Side-chain replacements in an antibody Fv modelled against MsrA

The target was a bacterial peptide methionine sulfoxide reductase, MsrA, an enzyme that repairs oxidized methionine.

Target sequence: MIKTIYLAGGCFWGVQHYFDQFDGILKTIVGYANGKTQNPEYKDVKAGLTGHAETLEIQYDDKTISLSKILDLYFDIIDPVSVNQQGEDIGISYRTGIYYVEKTDLETIQSKYNEIQKKYDSPLAVEVEPMKNFFNAEEYHQKYLDKNPGAYCHIPASKFKKGL

The site combined aromatic and basic side chains on helices with an acidic loop and a second loop near the C-terminus. The binder was an antibody Fv of 232 residues.

Starting design: VH: EVQLVQSGAEVKKPGSSVKVSCKASGGSLNDFAISWVRQAPGQGLEWMGGIMSIFGITNYAQKFQGRVTITADESTSTAYMELSSLRSEDTAVYYCARGLDDKYYGVFSWGQGTLVTVSS VL: NFMLTQPHSVSESPGKTVTISCTRSSGDIKYGYIYWYQQRPGSAPTTVIYRNNERPSGVPDRFSGSIDSSSNSASLTISGLKTEDEADYYCQSYDGILAIGVFGGGTKLTVL

The predicted pose of the binder on its target:
Amino acid sequence: MIKTIYLAGGCFWGVQHYFDQFDGILKTIVGYANGKTQNPEYKDVKAGLTGHAETLEIQYDDKTISLSKILDLYFDIIDPVSVNQQGEDIGISYRTGIYYVEKTDLETIQSKYNEIQKKYDSPLAVEVEPMKNFFNAEEYHQKYLDKNPGAYCHIPASKFKKGL
Amino acid sequence: EVQLVQSGAEVKKPGSSVKVSCKASGGSLNDFAISWVRQAPGQGLEWMGGIMSIFGITNYAQKFQGRVTITADESTSTAYMELSSLRSEDTAVYYCARGLDDKYYGVFSWGQGTLVTVSS
Amino acid sequence: NFMLTQPHSVSESPGKTVTISCTRSSGDIKYGYIYWYQQRPGSAPTTVIYRNNERPSGVPDRFSGSIDSSSNSASLTISGLKTEDEADYYCQSYDGILAIGVFGGGTKLTVL
Repeated sequence: MIKTIYLAGGCFWGVQHYFDQFDGILKTIVGYANGKTQNPEYKDVKAGLTGHAETLEIQYDDKTISLSKILDLYFDIIDPVSVNQQGEDIGISYRTGIYYVEKTDLETIQSKYNEIQKKYDSPLAVEVEPMKNFFNAEEYHQKYLDKNPGAYCHIPASKFKKGL
Repeated sequence: EVQLVQSGAEVKKPGSSVKVSCKASGGSLNDFAISWVRQAPGQGLEWMGGIMSIFGITNYAQKFQGRVTITADESTSTAYMELSSLRSEDTAVYYCARGLDDKYYGVFSWGQGTLVTVSS
Repeated sequence: NFMLTQPHSVSESPGKTVTISCTRSSGDIKYGYIYWYQQRPGSAPTTVIYRNNERPSGVPDRFSGSIDSSSNSASLTISGLKTEDEADYYCQSYDGILAIGVFGGGTKLTVL
């Protein structure tokens, strides 16, 4: 079955580049999720004026990769107790979150969340919400690290298999 | 390769303004951030401000806030830094510099520098 | 906001190895990239290291960069020192709170 999940993990350039390497990930789109305005643009999202988070839309084949595995990969690349910051990217648009489409995914999400929480003395800062809205980011941002391999990425190079 | 070529040296009086240009050849200003960095005689490098022209974003160091204005003209691939209310302490070499992306101000290549002398 | 602290000067003999440190005063150094610039007397700076440990084309492999989280510092290491390496060296990082570049104070390398 083809399913969709939305993951906010800081700068979406790195998050897209990371998830694009895995079998079972069929399509990814970077965008702006769960904000208060319509048709947000990058400048206003980054300024915190729209309330949106930089987010990756993931379409995956659940026979090839499970949601539980996708969440393991997600938690491997974020600081889950960091509030509104990943690496040097600071602001509400860089908050972490798991935005689900189907309520049936919530049991898996909550189980993984509770597992990860046991590793930390502080409450996790990862929000778990239904997907309320998602707007595609500008084409400039799509596949950015593929188009600009020298650009900043907050995810360590060791997490990528492309150099093999 | 993108090359950054700056305008020539200037001599200015205290209280006046200076505007230094930085022309990028071999690339578009929409592809990278531009920083302005100065160096007073015998001193270290000092970051003044920068521009990410594709997003219309400018940032300024607190020390220069209110006196510095950074702009870009995409049609000529030229960035500008204007420093107003000049004083003798503003005598320095002014560099433009570009990064590899439009988000952070790490420098990959440097302009040749522009000497601005402020004297009465 | 944070500061980057470098030693004022270092010296070493030709053929030897030198390390120049760059210490971040607050926040974790691993959450940002460190850049290193070389400036010979009378010249514009040039980039010798970007993204912690990568070299631009044309920079010799005897220049290397590293990060040490335990000391919250970055290092520029120059092996096989040559007299042409005599220069000022600056580190830089990005302050994500202020959205600005931050330079270290610079280190004068003397090759004796």

Numbering runs sequentially along each chain and follows no antibody scheme. The target's helices presented Trp13, Tyr42, Lys43, Lys46, Tyr140, His141 and Tyr144. Its acidic loop ran from Gly87 through Glu88 and Asp89 to Ile90, and the second loop carried Gly150, Ala151 and Tyr152. At the start, the antibody's CDR-H2 faced the helices, its light chain faced the two loops, and CDR-H3 reached both regions.

All structures and outcomes here were computed, so they are plausible predictions that no experiment has checked. Each variant was made from, and compared with, the best design so far, called the parent.

1. Heavy-chain D102M + light-chain G32R replaced an aspartate that lay against target Tyr140 and hydrogen-bonded to it, and a glycine that grazed target Glu88. Computed binding went down, and the starting design remained the parent. The variant could not be placed reliably on the target, so its contacts offered no explanation.

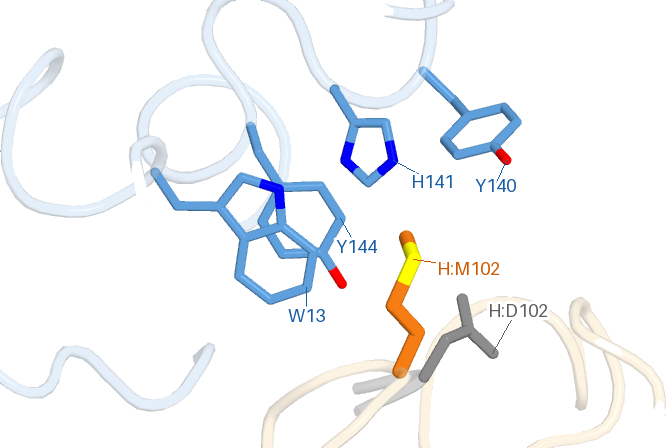
Heavy-chain D102M is shown with the old side chain in gray, the new one in orange, and target Trp13, Tyr140, His141 and Tyr144 in blue. Throughout, dashed lines are the polar contacts of just the one model drawn; some don't hold up in repeat predictions, and the text doesn't count them.

2. Light-chain Y33L + I97A shortened two side chains. Tyr33 had rested on target Tyr152 and hydrogen-bonded to the backbone of target Cys153, while Ile97 had packed against target Ile90. The variant came out far ahead in the prediction and became the parent. Leucine kept the Tyr152 contact without the Cys153 bond, and alanine only brushed Ile90. Elsewhere, heavy-chain Ile57 reached target Tyr42, and light-chain Arg51 settled against Tyr152. Less bulk may have let neighbouring residues seat better, though neither replacement could be credited alone.

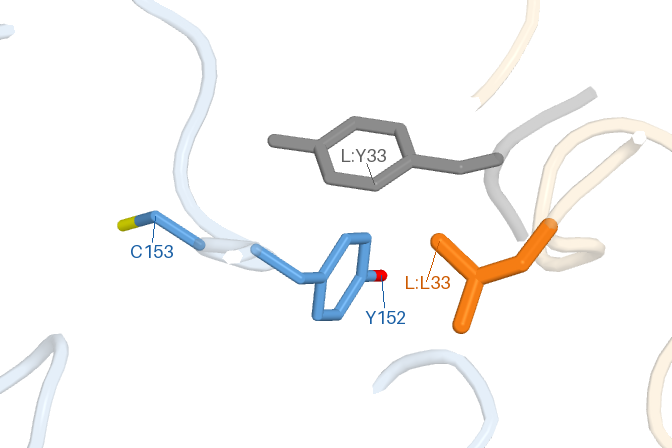
Light-chain Y33L is shown beside target Tyr152 and Cys153.

3. Heavy-chain V107P + light-chain Y94K changed a CDR-H3 valine with no steady target contact and a CDR-L3 tyrosine that lightly touched target Lys46 and Glu88. Computed binding fell sharply, and the parent was kept. No dependable pose emerged. Proline might have distorted CDR-H3, or the new lysine might have been unwelcome near Lys46.

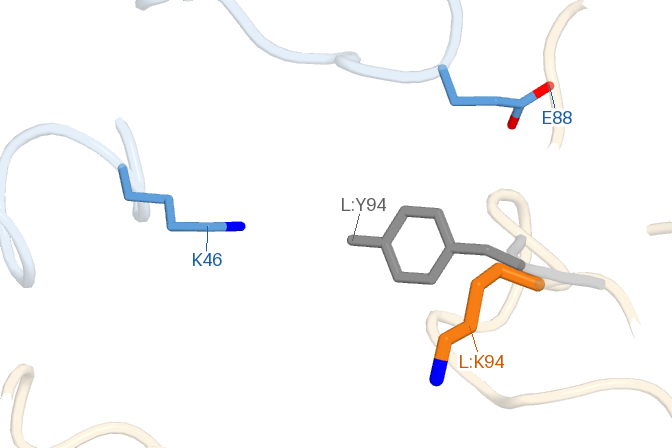
Light-chain Y94K is shown with target Lys46 and Glu88, the variant laid onto the parent's pose.

4. Heavy-chain D102V was a single replacement in CDR-H3, where the aspartate by now had no steady contact with the target. Computed binding went up, and the valine was carried forward. It packed against target Trp13, as heavy-chain Phe55 now did too. Heavy-chain Asp101 gained a hydrogen bond to the backbone of target Tyr152, and heavy-chain Lys103 gained one to target Tyr42, although light-chain Arg24 lost its salt bridge to target Glu88. A compact nonpolar group probably suited this aromatic surface better than an unpaired charge, which is costly to remove from water. The longer methionine of variant 1 had come with a second replacement, so it was no clean test of that idea.

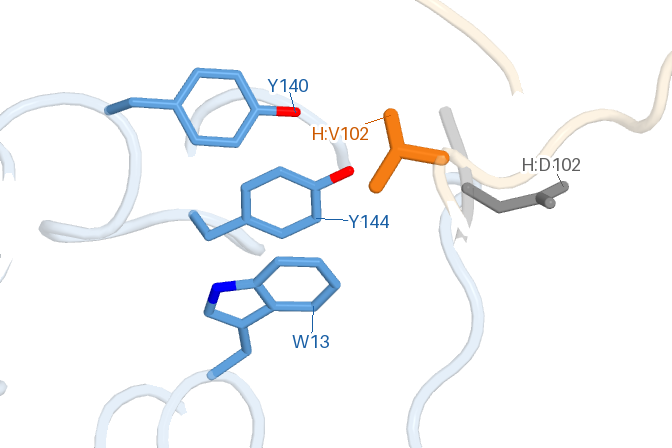
Heavy-chain D102V is shown among target Trp13, Tyr140 and Tyr144.

5. Heavy-chain D101P + Y104F altered two polar groups in CDR-H3. Asp101 had bonded to the backbone of target Tyr152, while Tyr104 had lain against target Glu88, Asp89 and Tyr152 and hydrogen-bonded to Asp89. The pair came out far behind in the prediction and was dropped. Proline met target Trp13 and Tyr144, but phenylalanine held no steady contact. Heavy-chain Phe55 and Lys103 both left Trp13, and Lys103 traded its bond to target Tyr42 for a salt bridge with Glu88. Losing the polar anchors probably let the loop shift, and its new contacts did not compensate.

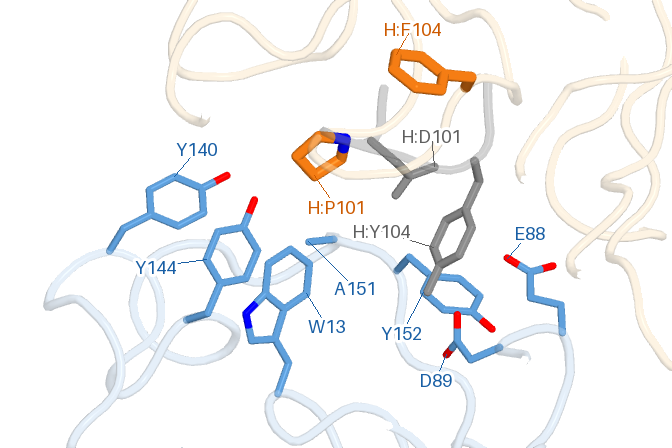
Heavy-chain D101P + Y104F is shown with target Trp13, Glu88, Asp89, Tyr144 and Tyr152.

6. Heavy-chain F55L + Y104K removed two rings. Phe55 in CDR-H2 had nestled among target Trp13, Tyr42, Tyr140 and His141, and Tyr104 had spanned the two target loops. Computed binding dropped steeply, leaving the parent in place. The model found no trustworthy pose. Leucine and lysine both lack a ring's broad, flat face, which may have mattered at either position.

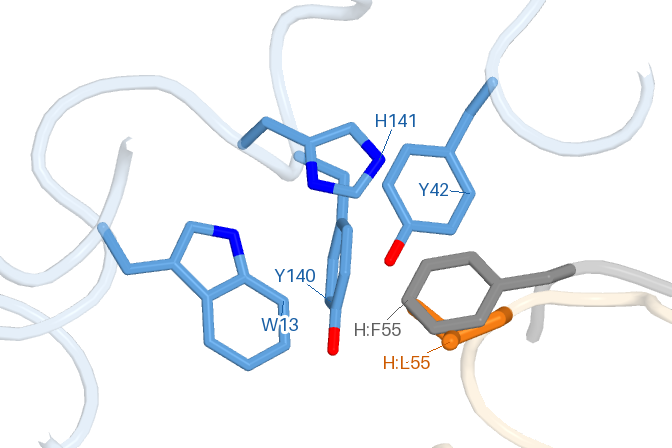
Heavy-chain F55L is shown among target Trp13, Tyr42, Tyr140 and His141.

7. Heavy-chain I54L + light-chain L33E changed an isoleucine resting on target Tyr140 and a leucine that touched target Glu88 and Tyr152, its backbone hydrogen-bonded to Glu88. This variant came out behind in the prediction and was set aside. The new leucine had no steady contact, and the glutamate kept only Tyr152. Altered branching at Tyr140 and an acid near Glu88 were both plausible costs.

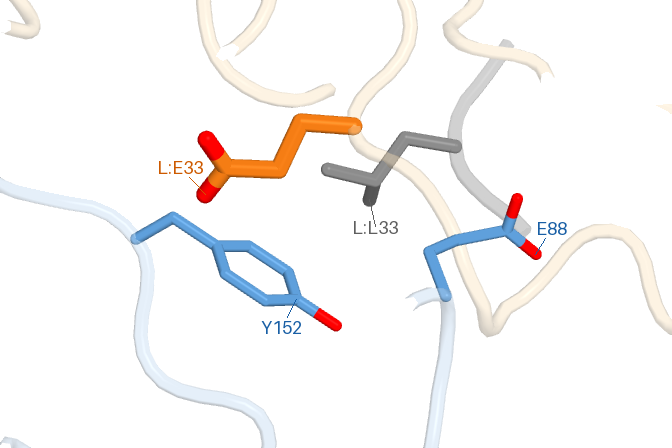
Light-chain L33E is shown with target Glu88 and Tyr152.

8. Light-chain Y31D + G96L acted beside the acidic loop. Tyr31 had covered target Gly87, hydrogen-bonded to target Asp79 and shared a backbone-to-backbone bond with target Glu88, while Gly96 had skimmed target Glu88 and Ile90. Computed binding went down a long way, and neither replacement was kept. Leucine packed against Glu88 and Ile90, but aspartate made only glancing contact with Glu88, and heavy-chain Lys103 lost its bond to target Tyr42. Exchanging a ring for a negative charge beside target acids was a likely penalty, though the leucine's bulk may have contributed.

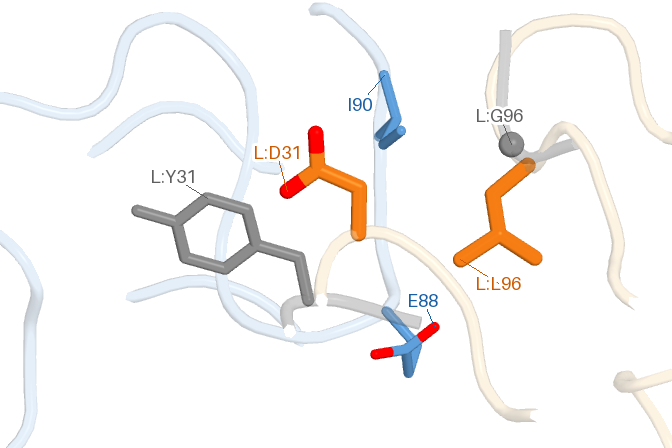
Light-chain Y31D + G96L is shown with target Glu88 and Ile90, the parent laid onto the new pose.

9. Heavy-chain I57P + light-chain L33I replaced the isoleucine lying along target Lys43 and the leucine between target Glu88 and Tyr152. The prediction put the variant far behind, so the parent stayed. Without a reliable pose, the cause was uncertain. Proline could have bent CDR-H2 next to heavy-chain Gly56, whose backbone bonded to Lys43, and isoleucine branches closer to the backbone than leucine does.

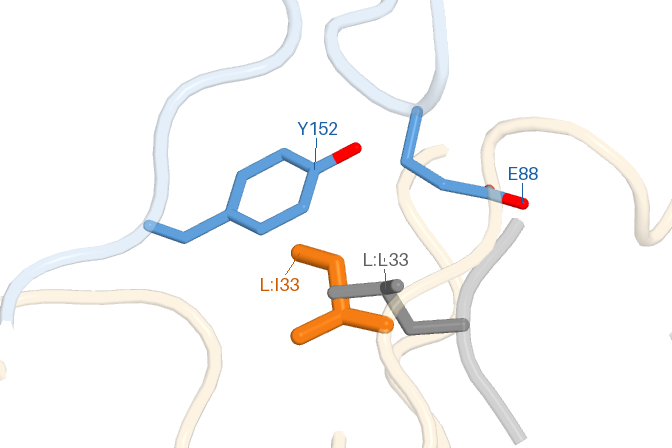
Light-chain L33I is shown beside target Glu88 and Tyr152.

10. Heavy-chain I57D + light-chain Y94Q put polar side chains in place of the isoleucine on target Lys43 and a tyrosine that now leaned on target Glu88. Computed binding fell heavily, and the variant was discarded. Aspartate formed a salt bridge with target Lys46, while glutamine scarcely reached Glu88. The new charge pair was apparently worth less than the packing given up at the two positions.

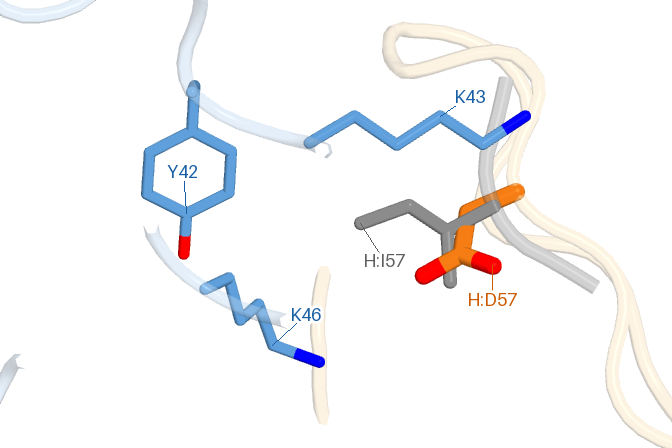
Heavy-chain I57D is shown with target Tyr42, Lys43 and Lys46.

11. Heavy-chain K103G removed a side chain that lay against target Trp13, hydrogen-bonded to target Tyr42 and formed a salt bridge with target Asp89. This replacement alone sent computed binding far down, and the lysine was retained. The variant had no dependable pose. Lysine probably suited the spot because its hydrocarbon stem could meet the tryptophan while its charged tip reached polar partners. Glycine offers neither and also loosens a loop.

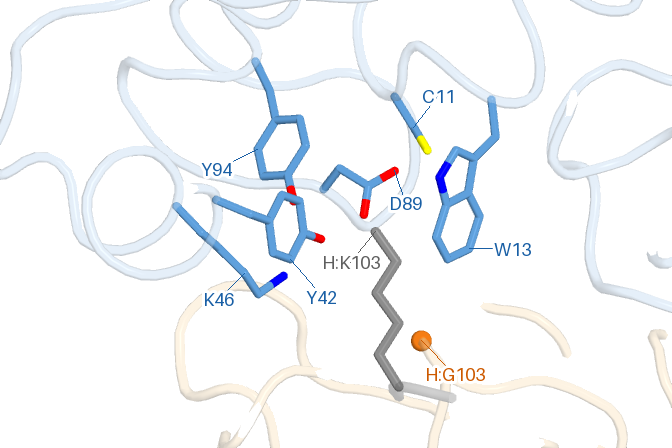
Heavy-chain K103G is shown with target Cys11, Trp13, Tyr42, Lys46, Asp89 and Tyr94.

12. Light-chain L33E + Y94A changed two residues that packed against target Glu88, the leucine also touching target Tyr152. The variant finished far behind in the prediction and was not kept. Glutamate still touched both target residues, but it lacked the backbone bond to Glu88 and brought a like charge close to it. Alanine hardly reached Glu88. Heavy-chain Phe55 also lost target Trp13, and heavy-chain Lys103 lost its bond to target Tyr42. Repulsion and reduced packing probably acted together.

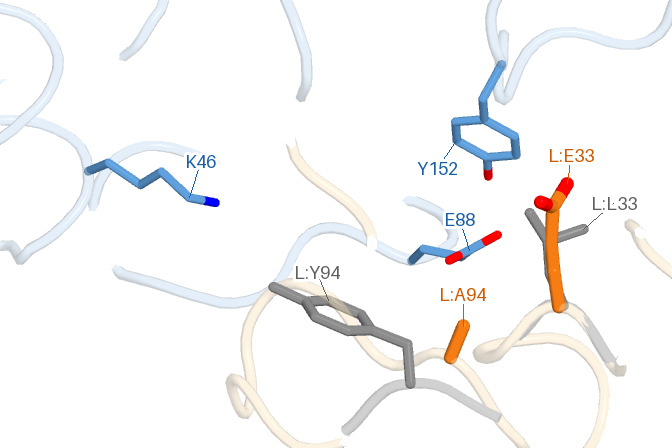
Light-chain L33E + Y94A is shown with target Lys46, Glu88 and Tyr152.

13. Heavy-chain F55H + K103I replaced the phenylalanine in the target's aromatic cluster and the lysine that linked target Trp13, Tyr42 and Asp89. Computed binding went down sharply, and the parent stood. No pose was reliable enough to read. Histidine is smaller and more polar than phenylalanine, and isoleucine cannot form a salt bridge, so either could have been responsible.

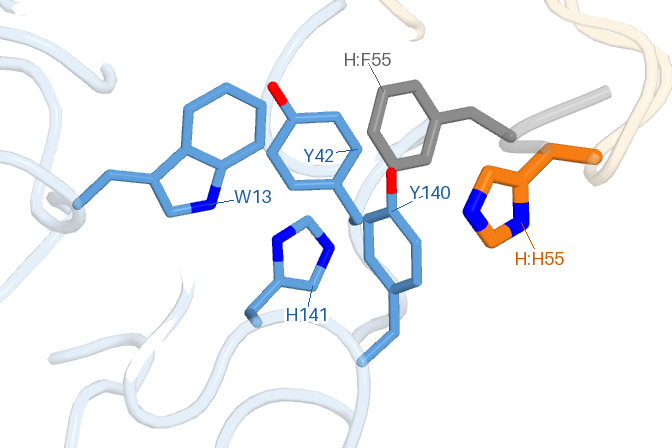
Heavy-chain F55H is shown with target Trp13, Tyr42, Tyr140 and His141, the variant laid onto the parent's pose.

14. Light-chain L33F put a ring in place of the leucine that met target Glu88 and Tyr152. It came out behind in the prediction, so leucine stayed. Phenylalanine kept the same partners and the backbone bond to Glu88, so the contacts did not explain the loss. A ring may simply have fitted less comfortably, which would agree with variant 2.

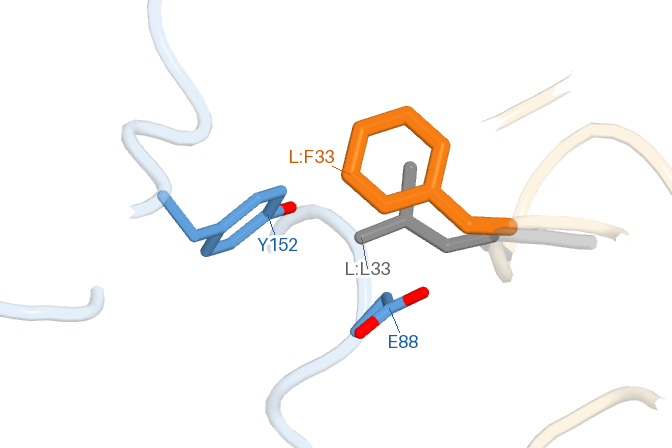
Light-chain L33F is shown next to target Glu88 and Tyr152.

15. Heavy-chain F55T + D101I replaced the ring that touched target Trp13, Tyr42, Tyr140 and His141, and the aspartate bonded to the backbone of target Tyr152. A large fall in computed binding left the parent unchanged. The variant could not be positioned with confidence. Threonine was probably too small to span the cluster, and an isoleucine side chain cannot hydrogen-bond, but the two effects were not separated.

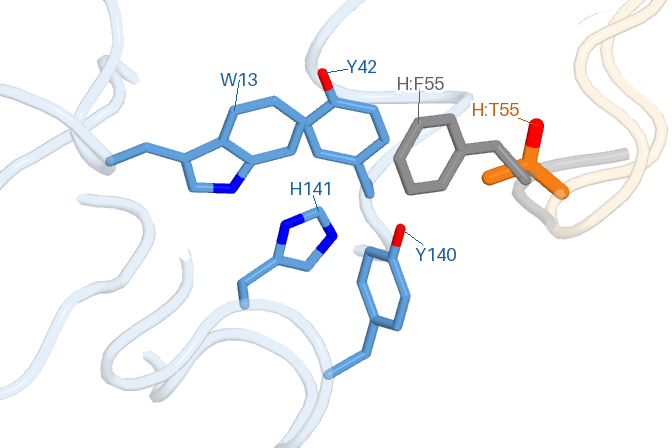
Heavy-chain F55T is shown on the parent's pose with target Trp13, Tyr42, Tyr140 and His141.

16. Light-chain Y31F + A99D took the hydroxyl from the tyrosine that contacted target Asp79, Gly87 and Glu88, and placed an acid at a CDR-L3 position with no steady target contact. Computed binding rose, and this variant became the parent. Phenylalanine stayed on Gly87 but lost the hydrogen bonds to Asp79 and the Glu88 backbone. The new aspartate formed a salt bridge with target Lys46. Unlike the bridge in variant 10, this one came with no loss of packing, which may explain the gain, although neither replacement was tested alone.

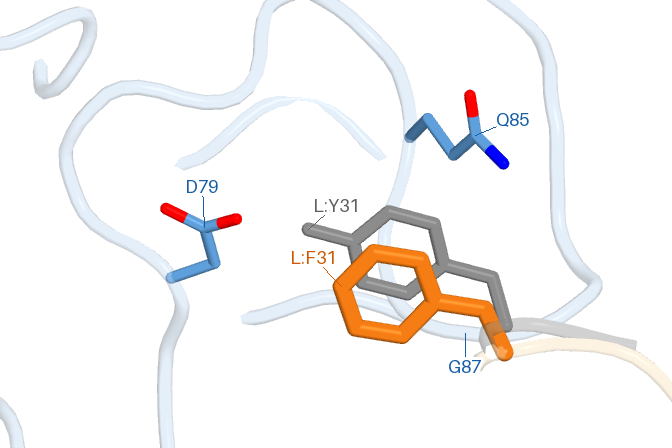
Light-chain Y31F is shown with target Asp79, Gln85 and Gly87.

17. Light-chain G32K + G96F added large side chains at two glycines that had grazed target Glu88, the second also brushing target Ile90. The variant came out far behind in the prediction and was dropped. Lysine made a salt bridge with Glu88, and phenylalanine packed against Glu88 and target Tyr152. However, heavy-chain Phe55 left target Trp13, and heavy-chain Asp101 and Tyr104 lost their hydrogen bonds to target Tyr152 and Asp89, respectively. The added bulk probably shifted the heavy chain out of its favored position.

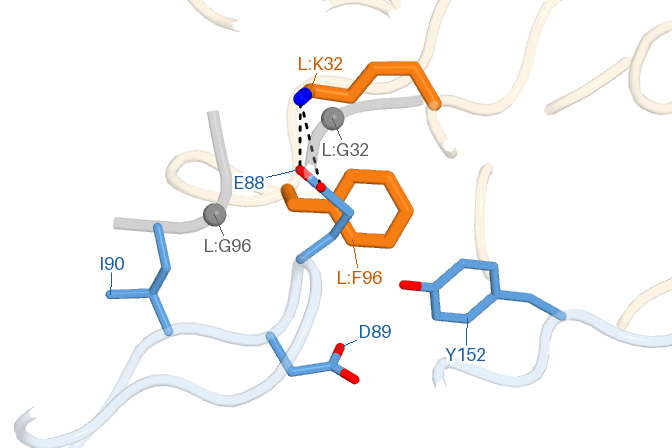
Light-chain G32K + G96F is shown with target Glu88, Asp89, Ile90 and Tyr152.

The best design overall was variant 16, which came out far ahead of the start in the prediction and had a confidently modelled interface. It carried heavy-chain D102V and light-chain Y31F + Y33L + I97A + A99D.

Final design: VH: EVQLVQSGAEVKKPGSSVKVSCKASGGSLNDFAISWVRQAPGQGLEWMGGIMSIFGITNYAQKFQGRVTITADESTSTAYMELSSLRSEDTAVYYCARGLDVKYYGVFSWGQGTLVTVSS VL: NFMLTQPHSVSESPGKTVTISCTRSSGDIKFGLIYWYQQRPGSAPTTVIYRNNERPSGVPDRFSGSIDSSSNSASLTISGLKTEDEADYYCQSYDGALDIGVFGGGTKLTVL

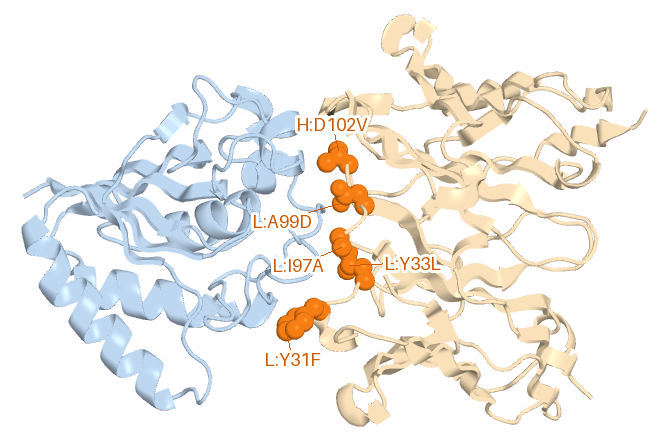
The whole final complex is shown with the target in pale blue, the binder in pale orange and the side chains that differ from the start as orange spheres.

On the target's helices, the predictions favored nonpolar packing: phenylalanine at heavy-chain 55 in the aromatic cluster, isoleucines at heavy-chain 54 and 57 against Tyr140 and Lys43, and a compact valine at heavy-chain 102 against Trp13. They also favored keeping the polar anchors of CDR-H3, with heavy-chain Asp101 on the backbone of target Tyr152, and heavy-chain Lys103 and Tyr104 on target Asp89.

On the light chain, they favored a ring at 31 over target Gly87, leucine at 33 between target Glu88 and Tyr152, tyrosine at 94, small residues at 32, 96 and 97, and an acid at 99 facing target Lys46. The evidence was cleanest for heavy-chain 102 and 103 and light-chain 33, where single replacements were made. The other preferences rested on pairs.

The predictions argued against acids at light-chain 31 and 33, prolines at the heavy-chain loop positions tried, bulk at the two light-chain glycines, and new salt bridges gained at the expense of existing packing or hydrogen bonds.